# Nanobody edits against a helix-turn-helix transcriptional regulator

The nanobody covered a patch of helices and a short connecting loop on a helix-turn-helix transcriptional regulator from Thermodesulfobacteriota. This surface combined hydrophobic side chains and exposed backbone with several polar and charged groups. All structures and outcomes below were computed, and none was measured.

Target: MKEPTNVQIIEQNGVPVFAVIPYDEYLQAFPSVEADDDTLIPHEVVSILVDQDCNLVKAWRLHLGLTQKDVASRAGISQAALSQMEKSDNLRTSTLEKLAAAMNLTVEQLTD

Starting nanobody (VHH): EVQLVESGGGLVQAGGSLRLSCVASGIISSSSHLAWYRQPPGNERDWVATINYGGPYYADSVKGRFTVSRDNAKNTLYLQMNSLEPEDTATYYCWDPLKEIWGQGTLVTVSS

Predicted structure:
């Protein structure tokens, strides 16, 4: 990957707070910035995983902007069941299949 | 405390357009996820669109007609609604999935 070469740093109180790059170089440096979705797990989903200390089910739901109620309704389960599944580190394949279908994902995207 | 305030709703004839705004008060990071939901009269809230770093996501029922965008300098989420149909009649809500904060809603009525 070619790194951007024309980065400008904006500082506030002597602290860097923003980086500005030419849009062409941004696209070259991050060619998958548009969710090109060939990536199984987007960077933003991983960021939510780490920042929220949650499992992939919750990270994907938050990334997609879906409520527990919405996903539970689509999956044909109660919201309480979904809440428990979002706390689990060990979900059965049949459960993952329901959740993946509800969010228009593959089972592989909900697993490592 | 962050609050979300929607505006721009109103009465419009079928085939018309409206642009909704959701202004976030308080400090919002540039990586904030924001989504639009709608609640038709007598029904549950339905997901409409989400914007995040991965790009916009749309419900199938609105693809090609609605466009979501964000102005981070103004902490504002927009929903441009074109080719409106009577079934688009609903209260439209802005939602921050990470903070789990809803706006108050703005009513859109599409008459035939």
């Amino acid at each position: 990957m070619k790194e951007p070469t024309n980065v400008q740093i904006i500082e506030q109180n002597g602290v860097p707070v923003f980086a500005v790059i030419p849009y062409d170089e941004y696209l070259q440096a991050f060619p998958s910035v548009e969710a090109d979705d060939d990536t199984l797990i987007p960077h933003e989903v991983v960021s939510i995983l780490v920042d929220q200390d949650c499992n992939l089910v919750k990270a994907w739901r938050l990334h997609l902007g879906l409520t527990q109620k919405d996903v539970a309704s689509r999956a044909g389960i109660s919201q309480a069941a979904l809440s428990q599944m979002e706390k689990s580190d060990n979900l059965r394949t049949s459960t993952l299949e329901k959740l993946a279908a509800a969010m228009n994902l593959t089972v592989e995207q909900l697993t490592d | 405390e962050v609050q979300l305030v929607e505006s721009g709703g109103g009465l419009v004839q079928a085939g018309g357009s409206l642009r909704l705004s959701c202004v976030a008060s308080g400090i919002i990071s540039s990586s904030s996820h924001l989504a639009w939901y709608r609640q038709p009269p007598g029904n549950e809230r339905d997901w409409v669109a989400t914007i995040n770093y991965g790009g916009p996501y749309y419900a199938d029922s609105v693809k090609g007609r609605f466009t979501v965008s964000r102005d981070n300098a103004k902490n504002t989420l927009y929903l441009q609604m074109n080719s409106l149909e009577p079934e688009d009649t609903a209260t439209y809500y802005c939602w921050d999935p990470l903070k789990e904060i809803w706006g108050q809603g703005t009513l859109v009525t599409v008459s035939s």

Numbering is sequential along each chain and follows no antibody scheme. At the start, CDR1 and CDR2 lay against the target's helical residues E44, I48, H63 and L64. CDR3 and the framework covered target L62 and the G65–T67 loop, and the binder's own E44 formed a salt bridge with target K69. Each step edited the reference, meaning the best design up to that point.

## 1. G54S+Y57F

Given G54S+Y57F, the model expected essentially unaltered binding. In CDR2, S54 kept the backbone hydrogen bond to target E44 and added another through its hydroxyl. F57, lacking the tyrosine hydroxyl, lost the hydrogen bond to target H63 and most of the packing on H63 and L64. The gain and loss may have cancelled, and the reference was kept.

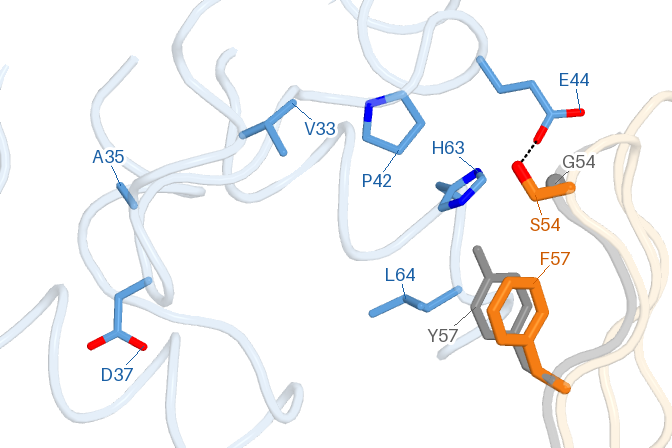
G54S+Y57F near target E44, H63 and L64, with old side chains in gray, new ones in orange and target residues in blue. Only one of the repeated predictions is pictured each time, with dashes for its possible hydrogen bonds; a bond that most other predictions lack is treated as absent in the text.

## 2. T50Y

Introduced into the reference, T50Y produced a large predicted loss in binding. T50, in CDR2, had hydrogen-bonded to the backbone of target L64 and packed against L64 and G65. The variant could not be placed reliably and was dropped. A tyrosine ring was probably too large for a site so close to the target's main chain.

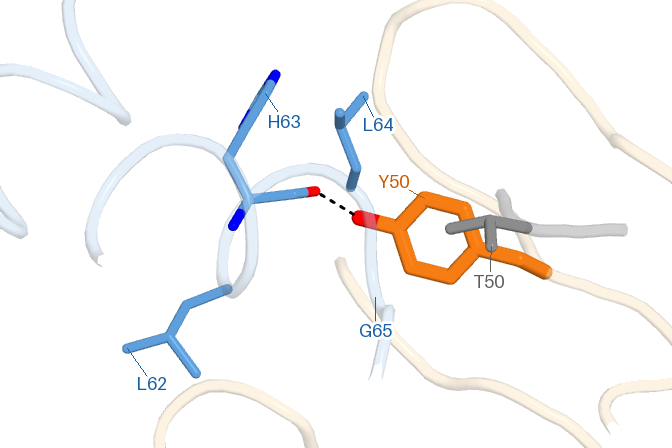
T50Y beside target L62, H63, L64 and G65.

## 3. T50I+Y57R

After T50I+Y57R, the modelled interface was much less stable, and the pair was discarded. No dependable pose emerged. Isoleucine retained threonine's branching but lacked the hydroxyl to bond with the target L64 backbone. Arginine replaced the ring that had rested on target H63 and L64 with a flexible, charged chain. Either change could have been responsible.

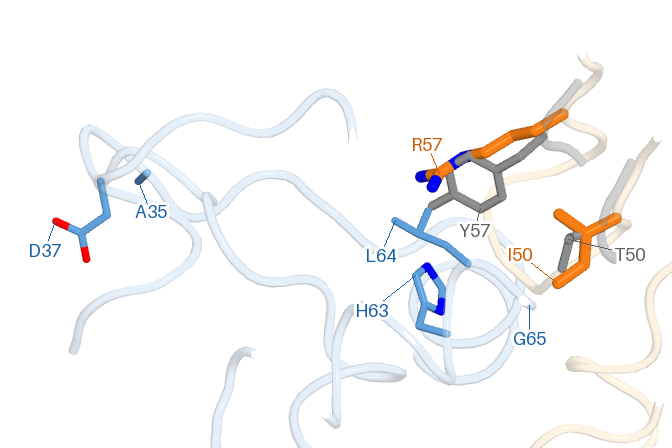
T50I+Y57R near target H63, L64 and G65.

## 4. P97G

Were the binder to take on P97G, the predicted result would be a severe loss of binding. P97, in CDR3, had packed against target L62 and G65, whereas the glycine variant had no well-defined position on the target. Removing the ring likely cost both contact surface and loop rigidity. Proline was retained.

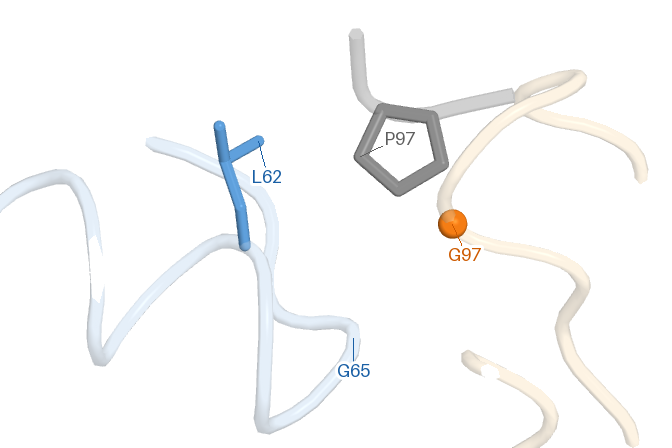
P97G opposite target L62 and G65.

## 5. N52L

For N52L, the prediction was a major impairment. The CDR2 asparagine had hydrogen-bonded to both the backbone and the side chain of target H63. Leucine has a similar shape but no polar tip, so it may have crowded these groups without satisfying them. The complex became too uncertain to interpret, and the edit was dropped.

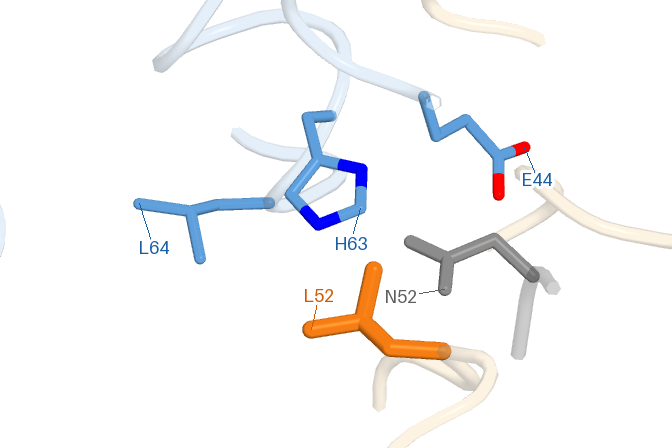
N52L near target E44, H63 and L64.

## 6. L98V

With L98V, computed binding was about equal to that of the reference, which stayed in place. L98, in CDR3, had packed on target L62, while the shorter valine only grazed Q52 and L62. Binder W95 also lost its packing on target G65 and L66. The contacts did not explain why these losses cost so little.

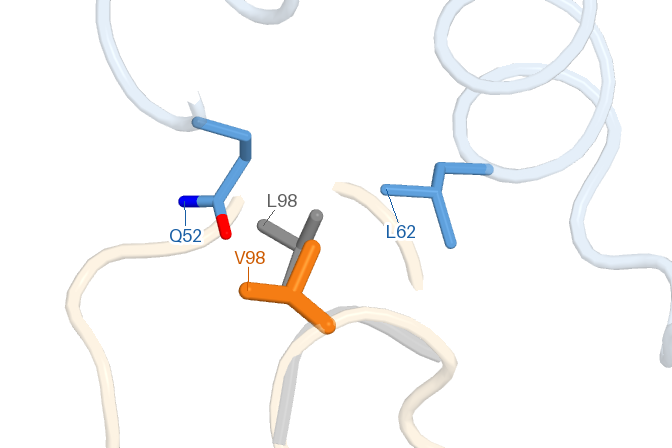
L98V facing target Q52 and L62.

## 7. H33L+Y53N+G54S+P97F

Given H33L+Y53N+G54S+P97F, the model expected greatly diminished binding and found no trustworthy pose. In the reference, H33 of CDR1 had packed on target I48 and H63, Y53 and G54 had contacted target E44, and P97 had sat against L62 and G65. Losing the proline was a plausible cause in view of step 4, but the effects could not be separated. None of the edits was kept.

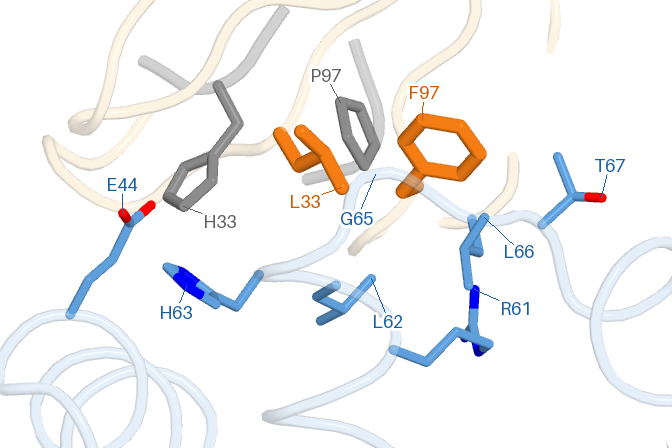
P97F and H33L near target E44, L62, H63 and G65.

## 8. A35V+G55S

Introduced together, A35V+G55S produced a predicted gain in binding and gave a new reference. In CDR1, valine packed on target G65, which alanine had only brushed, while binder T50 and P97 lost their packing there. Framework Y37 gained a hydrogen bond to target D70. Position 55, in CDR2, had no consistent target contact before or after. Filling the space beside G65 may have helped, although neither edit was tested alone.

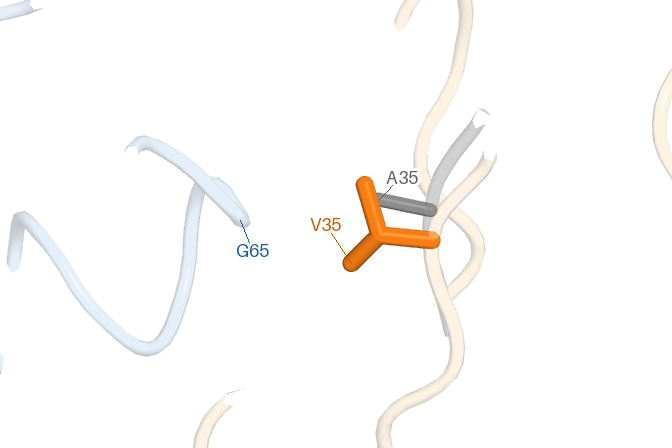
A35V next to target G65.

## 9. P97A

The modelled interface after P97A was far less stable, and the edit was rejected. P97 now made only slight contact with target L62, yet the alanine variant could not be positioned with confidence. Together with step 4, this suggested that proline mattered more for shaping CDR3 than for direct packing.

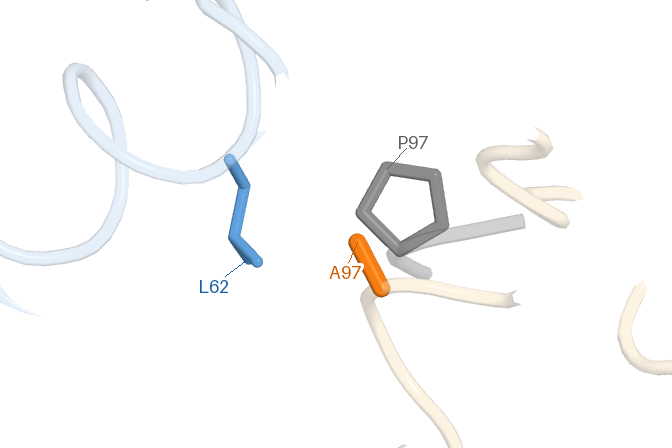
P97A near target L62.

## 10. G54H

Were the binder to take on G54H, the expected result would be improved binding, and the edit was carried forward. G54 no longer had a stable target contact in the reference, and histidine only skimmed target E44. Elsewhere, binder H33 gained a hydrogen bond to target H63 and L98 packed on target I48, while N52 lost a hydrogen bond and packing with H63. The benefit may have come from a small shift across the interface.

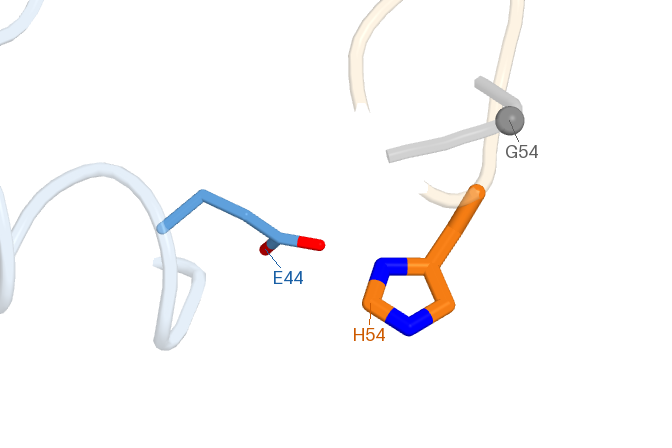
G54H beside target E44.

## 11. Y53D

For Y53D, the prediction was impaired binding, and the reference stood. Y53 had by then no persistent contact with the target. Aspartate packed against target E44, bringing two negative charges together. Their repulsion probably outweighed the hydrogen bonds regained from binder Y37 to the target G65 backbone and from binder N52 to target H63.

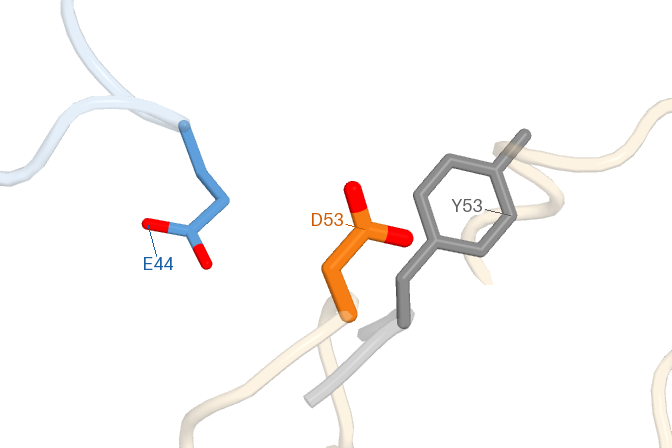
Y53D beside target E44.

## 12. N52G

With N52G, computed binding was better than that of the reference, and the variant replaced it. N52 had retained only marginal contact with target E44 and H63. Glycine made little contact itself, but the backbones of binder Y53 and H54 both formed hydrogen bonds to target E44. Removing the side chain likely gave CDR2 room or flexibility to settle there. Leucine in step 5 had offered neither, and had replaced an asparagine still bonded to H63.

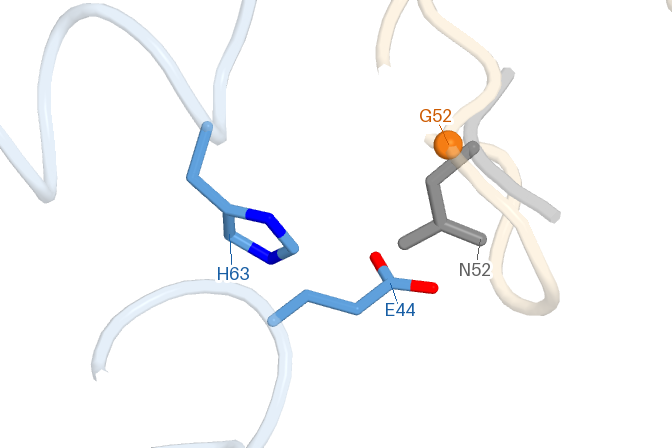
N52G near target E44 and H63.

## 13. H33M+S55H+W95S+L98S

Given H33M+S55H+W95S+L98S, the model expected sharply diminished binding, with no reliable placement. Methionine could not reproduce the hydrogen bond from H33 to target H63. The two CDR3 serines removed the bulk with which W95 had covered the target's G65–T67 loop and L98 had covered Q52 and L62. S55 had been only loosely against target E44. The combined loss of hydrophobic surface was a plausible cause, and the set was discarded.

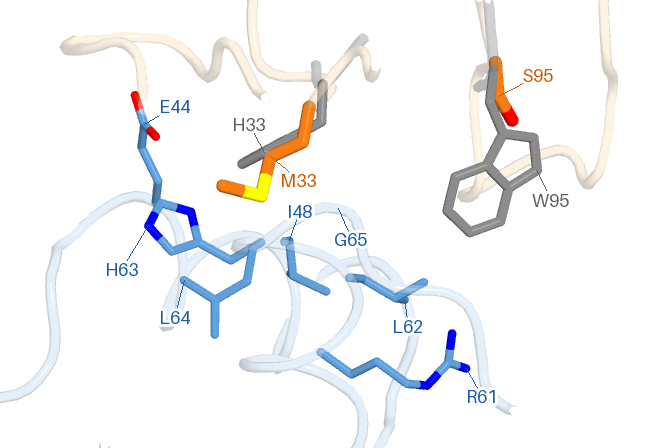
H33M and W95S laid onto the reference pose, near target I48, L62, H63 and G65.

## 14. H33K

Introduced into the reference, H33K produced a predicted loss in binding and was not retained. Histidine had packed on and hydrogen-bonded to target H63. Lysine packed on target L62 and H63, bonded to the H63 backbone and formed a salt bridge with target E44. However, binder Y53 and H54 both lost their backbone hydrogen bonds to that glutamate. The salt bridge appeared to compete with a more favorable CDR2 arrangement.

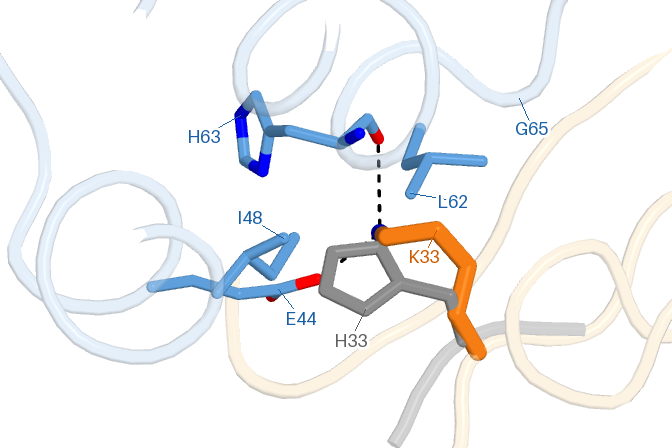
H33K among target E44, I48, L62 and H63.

## 15. V35A+Y53G+P56T+L98F

After V35A+Y53G+P56T+L98F, the modelled interface was more stable, and this variant became the reference. F98 packed on target I48 as well as the Q52 and L62 that leucine had covered. G53 kept the backbone hydrogen bond to target E44, and binder S55 gained a bond to the same residue. Position 56 remained without steady contact.

Restoring A35 loosened its contact with target G65, where binder P97 packed again and Y37 bonded to the backbone. Y37 lost its bond to target D70, and binder W95 its packing on target G65 and L66. The broader aromatic packing and added bond to E44 may have contributed, but no single edit could be credited.

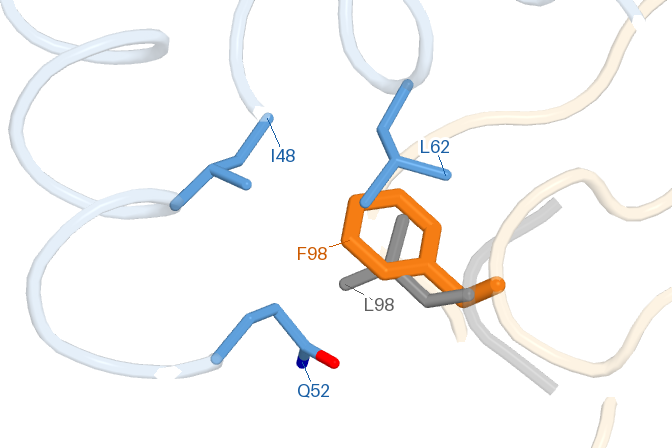
L98F against target I48, Q52 and L62.

## 16. G53H+W95H+P97H+F98N

Were the binder to take on G53H+W95H+P97H+F98N, the predicted result would be a large loss of binding. The variant had no credible pose and was dropped. Polar residues replaced W95 on target T67, P97 on G65, and F98 on I48, Q52 and L62, while histidine added bulk near target E44. CDR3 probably lost both shape and hydrophobic character, although the individual effects were unresolved.

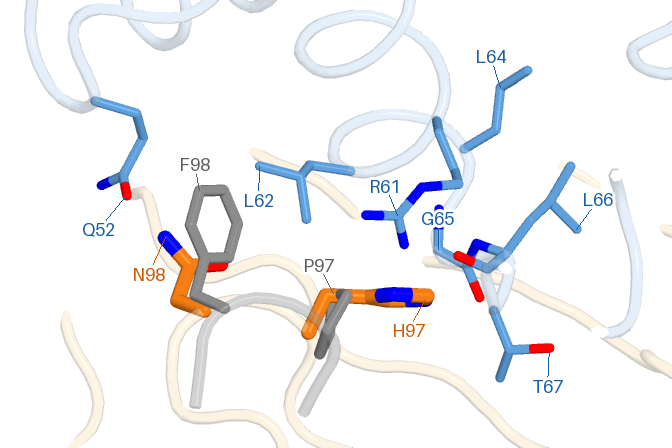
F98N and P97H laid onto the reference pose, near target Q52, L62, G65 and T67.

## Final design

The best design came from step 15 and differed from the start by N52G+Y53G+G54H+G55S+P56T+L98F. Its predicted binding was far better than that of the starting nanobody, and its interface was modelled with confidence.

Final sequence: EVQLVESGGGLVQAGGSLRLSCVASGIISSSSHLAWYRQPPGNERDWVATIGGHSTYYADSVKGRFTVSRDNAKNTLYLQMNSLEPEDTATYYCWDPFKEIWGQGTLVTVSS

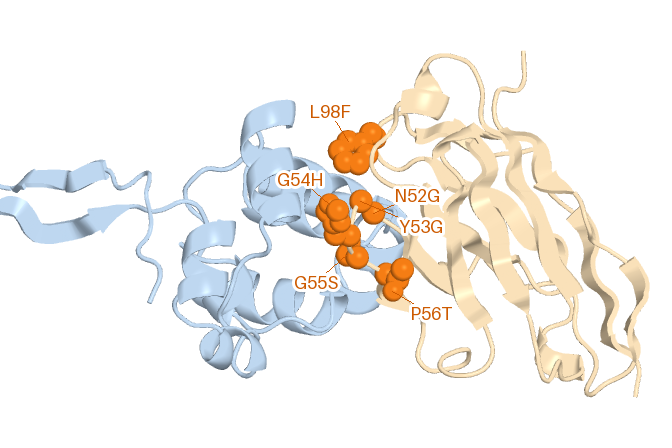
The final complex, with the target in pale blue, the binder in pale orange and side chains that differ from the start as orange spheres.

## What the predictions favored

Around target E44, the predictions favored a CDR2 able to offer hydrogen bonds from the backbone at 53 and 54 and from a serine at 55. Glycine at 52 and histidine at 54 each helped as single edits. At target H63 and L64, the preferred arrangement used binder H33, T50 and Y57, all able to combine packing with hydrogen bonding.

The target's I48, Q52 and L62 patch accommodated a hydrophobic residue at binder position 98, with phenylalanine covering it most broadly. The G65–T67 loop was held by binder Y37, W47, W95, P97 and W102, and binder E44 paired with target K69. Of these, only P97 was tested alone, and every variant lacking it fared much worse.

The predictions argued against replacing that proline, placing a large ring at 50 or leucine at 52, and making several CDR3 contacts polar at once. Charge near target E44 also called for caution: both aspartate at 53 and lysine at 33 weakened predicted binding, even though the lysine formed a salt bridge.